The starting design was a helical minibinder modelled against a putative YhgA-like transposase domain protein from Lachnospiraceae.

Target: MDVTVTKEYKDRLFRLVFQDKKDLLSLYNAVNKSSYENPEELQILTLENMIYLKMKNDISFLLGDILNLYEHQSTVNPNMPVRGFLYFAEMYQKYLMKYKYRLFSTKLIMLPRPQYIVFYNGLENQPDRFELKMSDAFLPAMTSMEPCLECTVLMLNINLGRNRELMEGCRKLKEYAMFVATVREIYPLTKRWTVPYRNVSAIMS

Starting design: METIIRFLLEKSKKAMKQAKDKISKEEMDEMQRAYDEASNAFNEIVSKGASDKEFRKNKTLIILVVDLHFLIEEILEKAEQ

The binder's first and fourth helices lay on a mostly helical, hydrophobic surface. Its I4, I5, L8, I62 and V65 gathered around the target's F179, while its R56 and E73 formed salt bridges to the target's E185 and R12. All structures and effects on binding described here were computed, not measured.

The first mutant, R56->K + V66->S + E73->L, was predicted to bind far more weakly than the start. Lysine lost arginine's bonds to the target's T182 and E185, and leucine could not pair with the charge of its R12. Serine's new hydrogen bond to the target's Y187 apparently did not compensate.

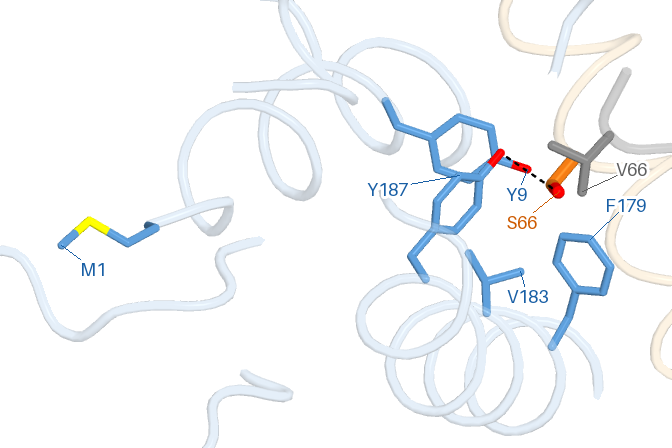
V66->S near the target's Y9, V183 and Y187, with the old side chain gray, the new one orange and target residues blue. These views use one predicted model apiece and draw its polar contacts as dashes; the text goes by what most predictions agree on, which may be fewer bonds.

With M1->Y + K11->F + E37->G, computed binding fell sharply. The model could not place this mutant reliably, leaving the cause open. Of the replaced residues, only the binder's M1 had made substantial contact, resting on the target's M178, F179 and T182.

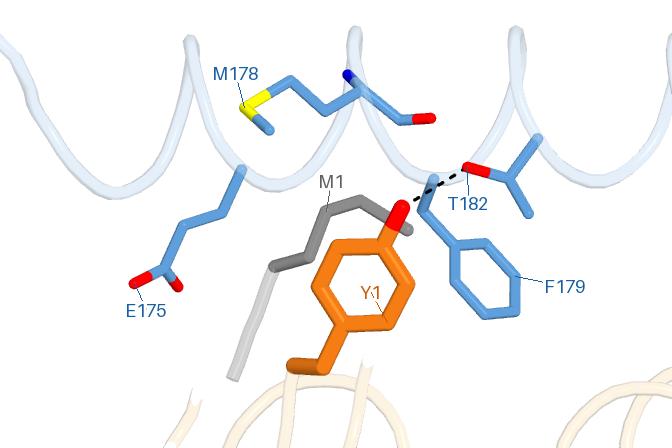
The binder's M1->Y beside the target's E175, M178, F179 and T182.

I4->L + K11->H + D67->Y improved predicted binding and became the best design so far. Leucine kept isoleucine's contacts and added the target's K172, while histidine settled against its L16. Where aspartate had only grazed the surface, tyrosine lay against the target's V3, V195, Y197 and V200 and hydrogen-bonded to its M1 backbone. An aromatic ring plausibly suits that nonpolar patch better than a charge, though no change was tested alone.

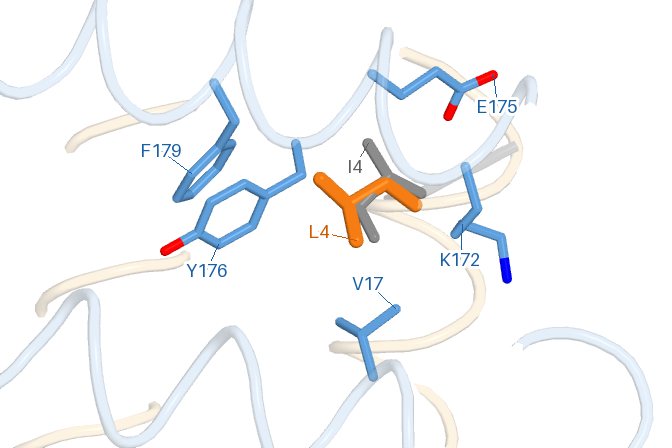
I4->L among the target's V17, K172, E175 and F179.

Made on that design, R56->E + K59->E + Y67->N lowered computed binding greatly. The binder's R56 and K59 had both paired with the target's E185, and glutamates put like charges in their place. The small asparagine also gave up tyrosine's packing and hydrogen bond.

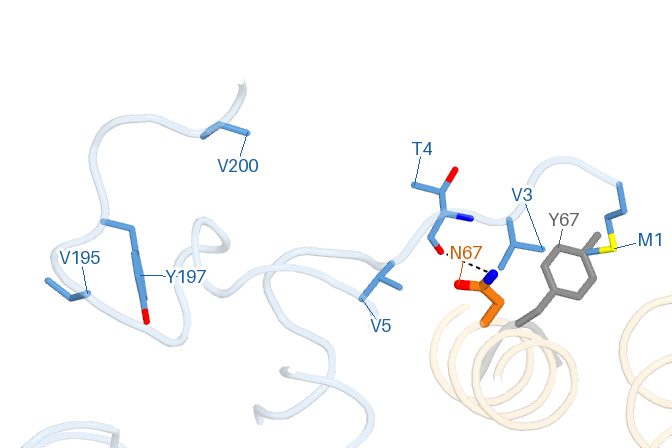
Y67->N near the target's M1, V3, V5, Y197 and V200.

R33->L + E37->I + I62->F was expected to hurt badly. Leucine and isoleucine gained contact with the target's V200 and M204, and phenylalanine kept the neighbors of I62, so these contacts do not explain the drop. Elsewhere, the binder's D52 lost a salt bridge to the target's R171.

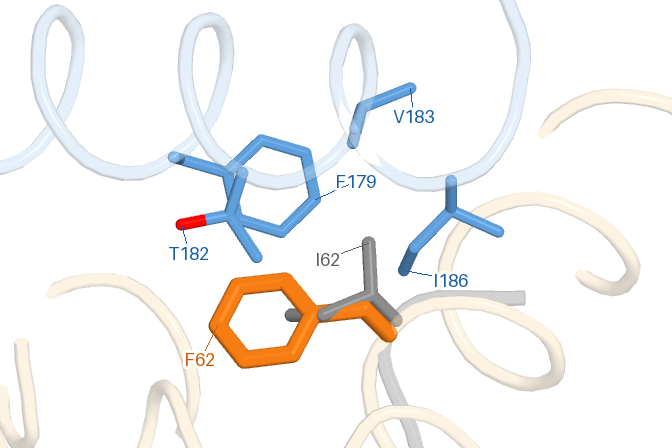
I62->F against the target's F179, T182 and I186.

Predicted binding was also much reduced for T3->R + L8->Y + E37->F, which had no dependable pose. Threonine had hydrogen-bonded to the target's E175, and leucine had sat against its L13 and F179. Larger side chains may have crowded these sites.

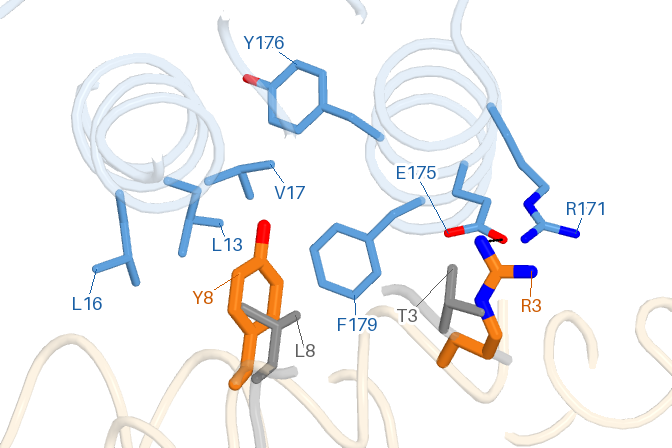
L8->Y and T3->R near the target's L13, V17, E175 and F179.

The mutant T3->S + E37->A + F70->L was predicted to bind more tightly and became the best design so far. Serine preserved the backbone hydrogen bond to the target's E175, alanine met its M204 where glutamate had contributed little, and leucine covered its V3, V5 and Y9 as phenylalanine had. The binder's H69 also gained a hydrogen bond to that Y9. Smaller side chains may have let the helices seat better.

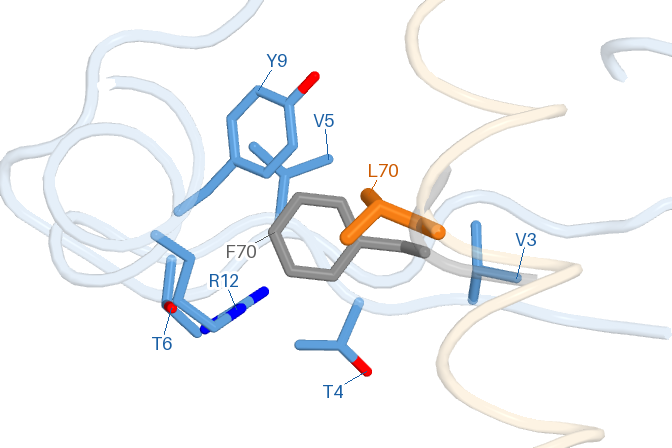
F70->L beside the target's V3, V5 and Y9.

From this new base, I5->A + T60->Q + I63->F sent computed binding steeply down. Alanine no longer reached the target's F179, and glutamine left its I203. Phenylalanine added contacts with the target's W193 and M204, but these seemingly could not offset the lost packing.

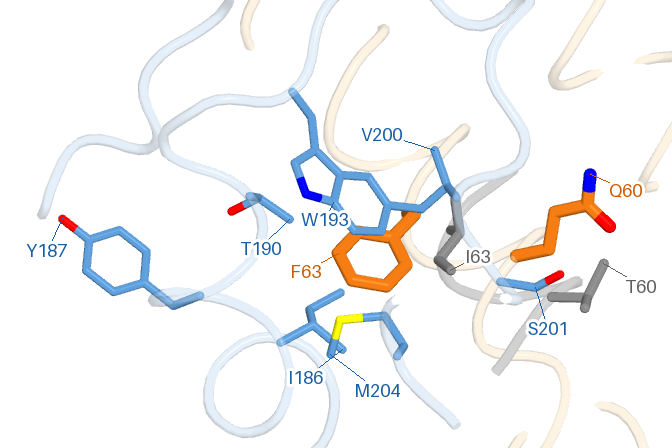
I63->F and T60->Q near the target's I186, W193, S201 and M204.

L64->Q + L70->M + E73->A was inferior by the score. The polar glutamine dropped leucine's contact with the target's I203, methionine missed its V5, and alanine removed the salt bridge to its R12.

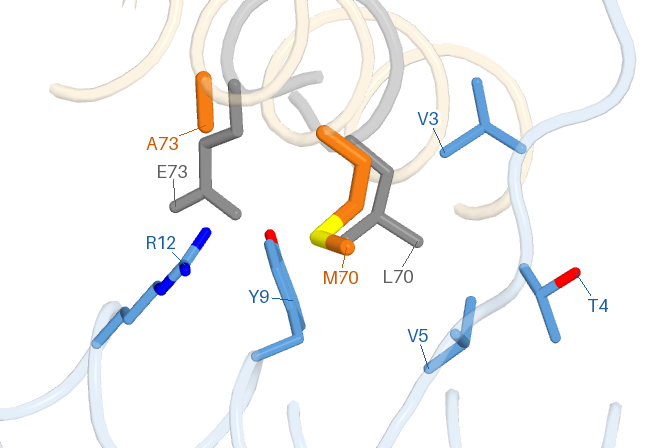
L70->M and E73->A near the target's V3, V5, Y9 and R12.

For F7->W + R33->W + R56->N, predicted binding was greatly reduced. With no trustworthy placement, only the old contacts offer clues: phenylalanine had covered the target's L16 and V17, and R56 had held a salt bridge to its E185 that neutral asparagine cannot make.

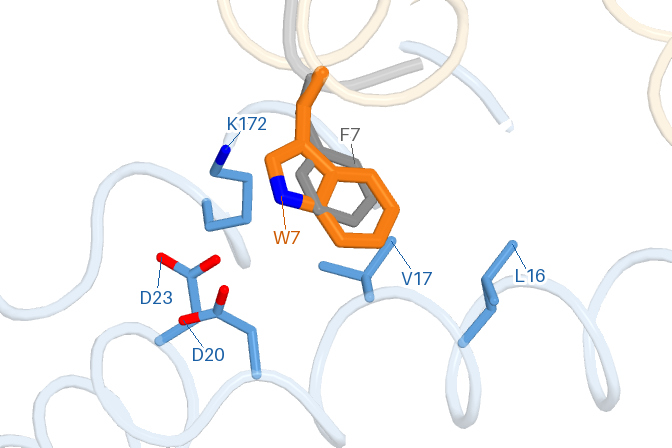
F7->W near the target's L16, V17, D20 and K172.

Computed binding went down with K59->H + I63->R + E73->A. Arginine kept isoleucine's contact with the target's I186 and added its I203, but histidine and alanine gave up the salt bridges to its E185 and R12. Those lost charge pairs are a plausible cause.

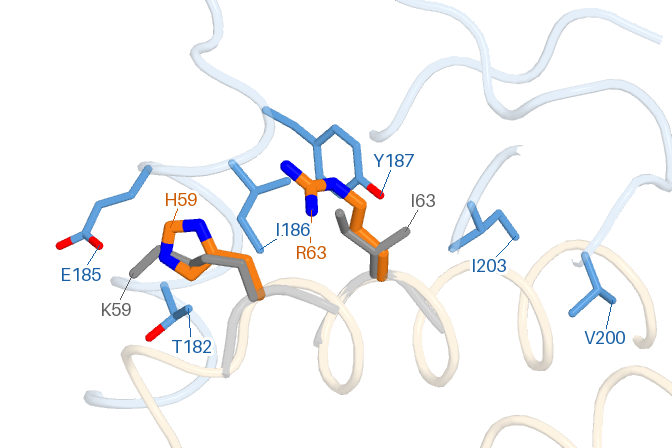
I63->R and K59->H near the target's T182, E185, I186 and I203.

L8->K + L70->Q + E74->D left predicted binding essentially unchanged and was not carried forward. Lysine traded the target's L13 and F179 for its L16. Glutamine gave up the target's V3 and V5 but hydrogen-bonded to its T4 and T6 backbone, while aspartate left its M1 to pair with R12. New polar bonds may have balanced the lost hydrophobic contact.

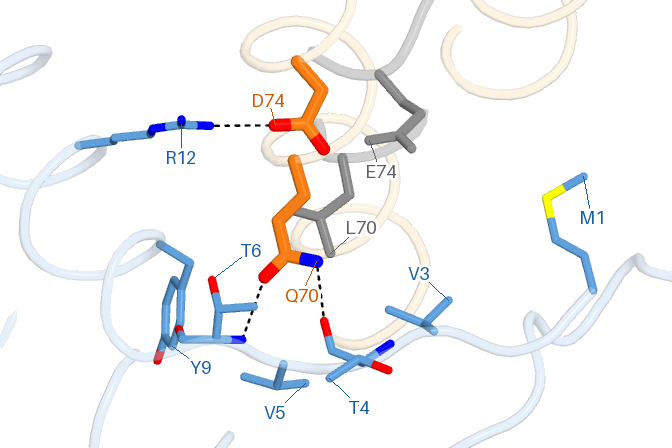
L70->Q and E74->D near the target's M1, T4, T6, Y9 and R12.

S3->E + F7->M + A37->M was predicted to bind much more weakly. Glutamate brought a negative charge near the target's E175, and the backbone hydrogen bond there disappeared. Methionine at position 7 touched the target's V17 but not its L16, and the one at 37 lost alanine's contact with its M204.

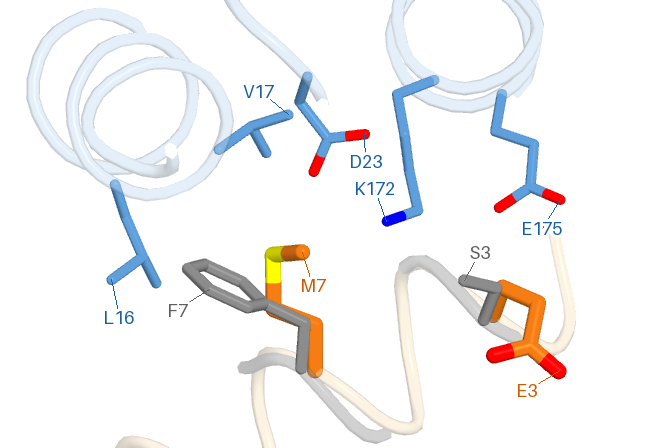
F7->M and S3->E near the target's L16, V17, K172 and E175.

By the score, F7->H + R56->Y + Y67->F was far inferior. Histidine found hydrogen bonds to the target's D23 and K172 but left its L16. Tyrosine at 56 offered the target's E185 a hydrogen bond in place of a salt bridge. Phenylalanine, lacking a hydroxyl, lost the bond to the target's M1 backbone.

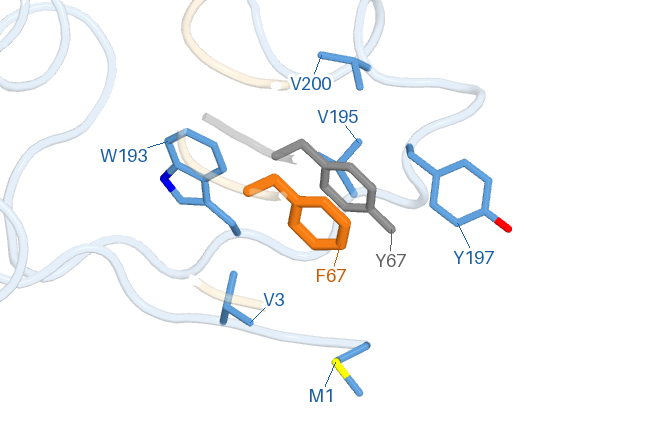
Y67->F near the target's M1, V3, Y197 and V200.

Predicted binding was reduced by L8->I + Y67->M + H69->L. Isoleucine held the target's L13 but not its F179, and methionine exchanged tyrosine's partners for its W193. Leucine touched the target's L13 instead of bonding to its Y9. Hydrophobic contact apparently could not replace the hydrogen bonds from positions 67 and 69.

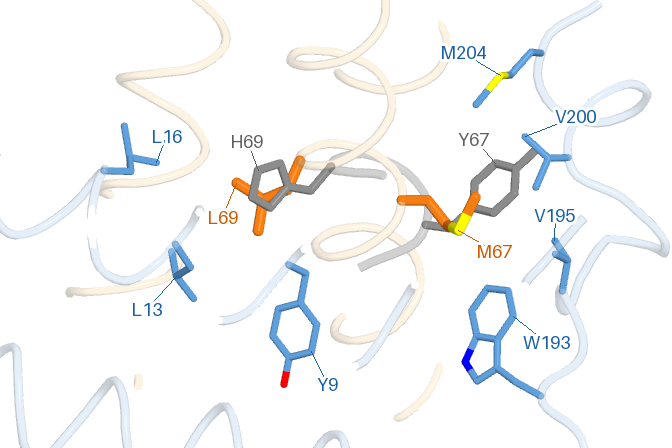
Y67->M and H69->L near the target's Y9, L13, W193 and V200.

With A34->G + R56->F + H69->N, computed binding dropped a long way. Asparagine kept the hydrogen bond to the target's Y9. Phenylalanine lay on its M178 and T182 but made none of arginine's polar bonds, and glycine, which tends to destabilize helices, may have added to the cost.

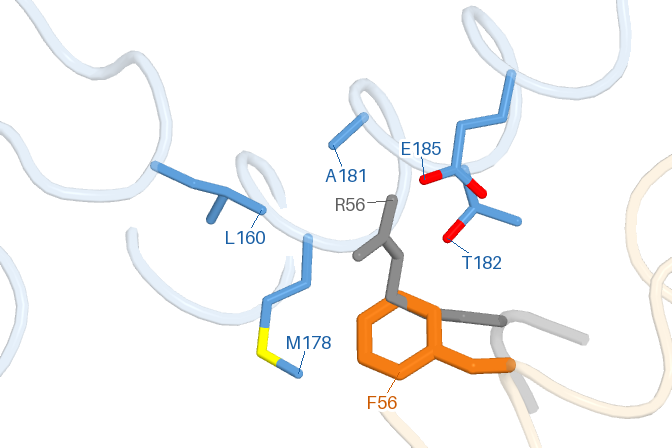
R56->F beside the target's M178, T182 and E185.

The best design overall carried T3->S + I4->L + K11->H + E37->A + D67->Y + F70->L. It had a confidently modelled interface and was predicted to bind far more tightly than the start.

Final design: MESLIRFLLEHSKKAMKQAKDKISKEEMDEMQRAYDAASNAFNEIVSKGASDKEFRKNKTLIILVVYLHLLIEEILEKAEQ

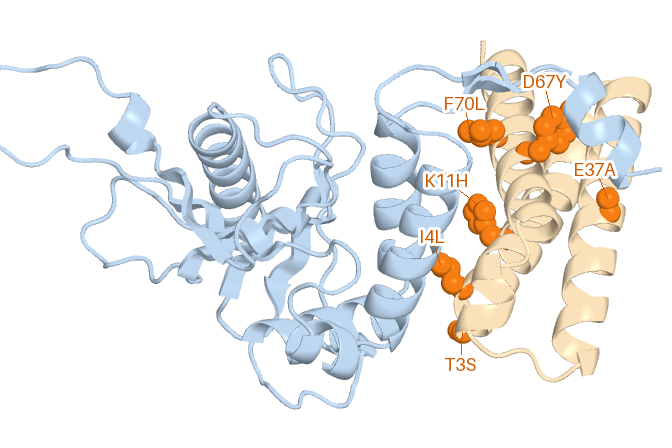
The final complex, with the target pale blue, the binder pale orange and side chains that differ from the start as orange spheres.

Because changes came in groups, the lessons for single positions are inferences. The predictions favored aliphatic side chains at binder positions 4, 5, 62 and 65 around the target's F179, and phenylalanine at 7 over its L16 and V17. They also favored complementary charges: the binder's R56 and K59 facing the target's E185, and its E73 facing the target's R12. Every mutant that replaced R56, even with lysine, had much lower predicted binding.

Tyrosine was the preferred residue at binder position 67, combining nonpolar packing with a hydrogen bond to the target's M1 backbone. The best design also had small residues at 3 and 37 and a hydrogen-bonding side chain at 69, while 8 and 70 tolerated polar replacements in a mutant that gained new bonds. The predictions argued against adding acidic residues near the target's E175 or E185, trimming side chains around its F179, or giving up salt bridges for extra hydrophobic bulk.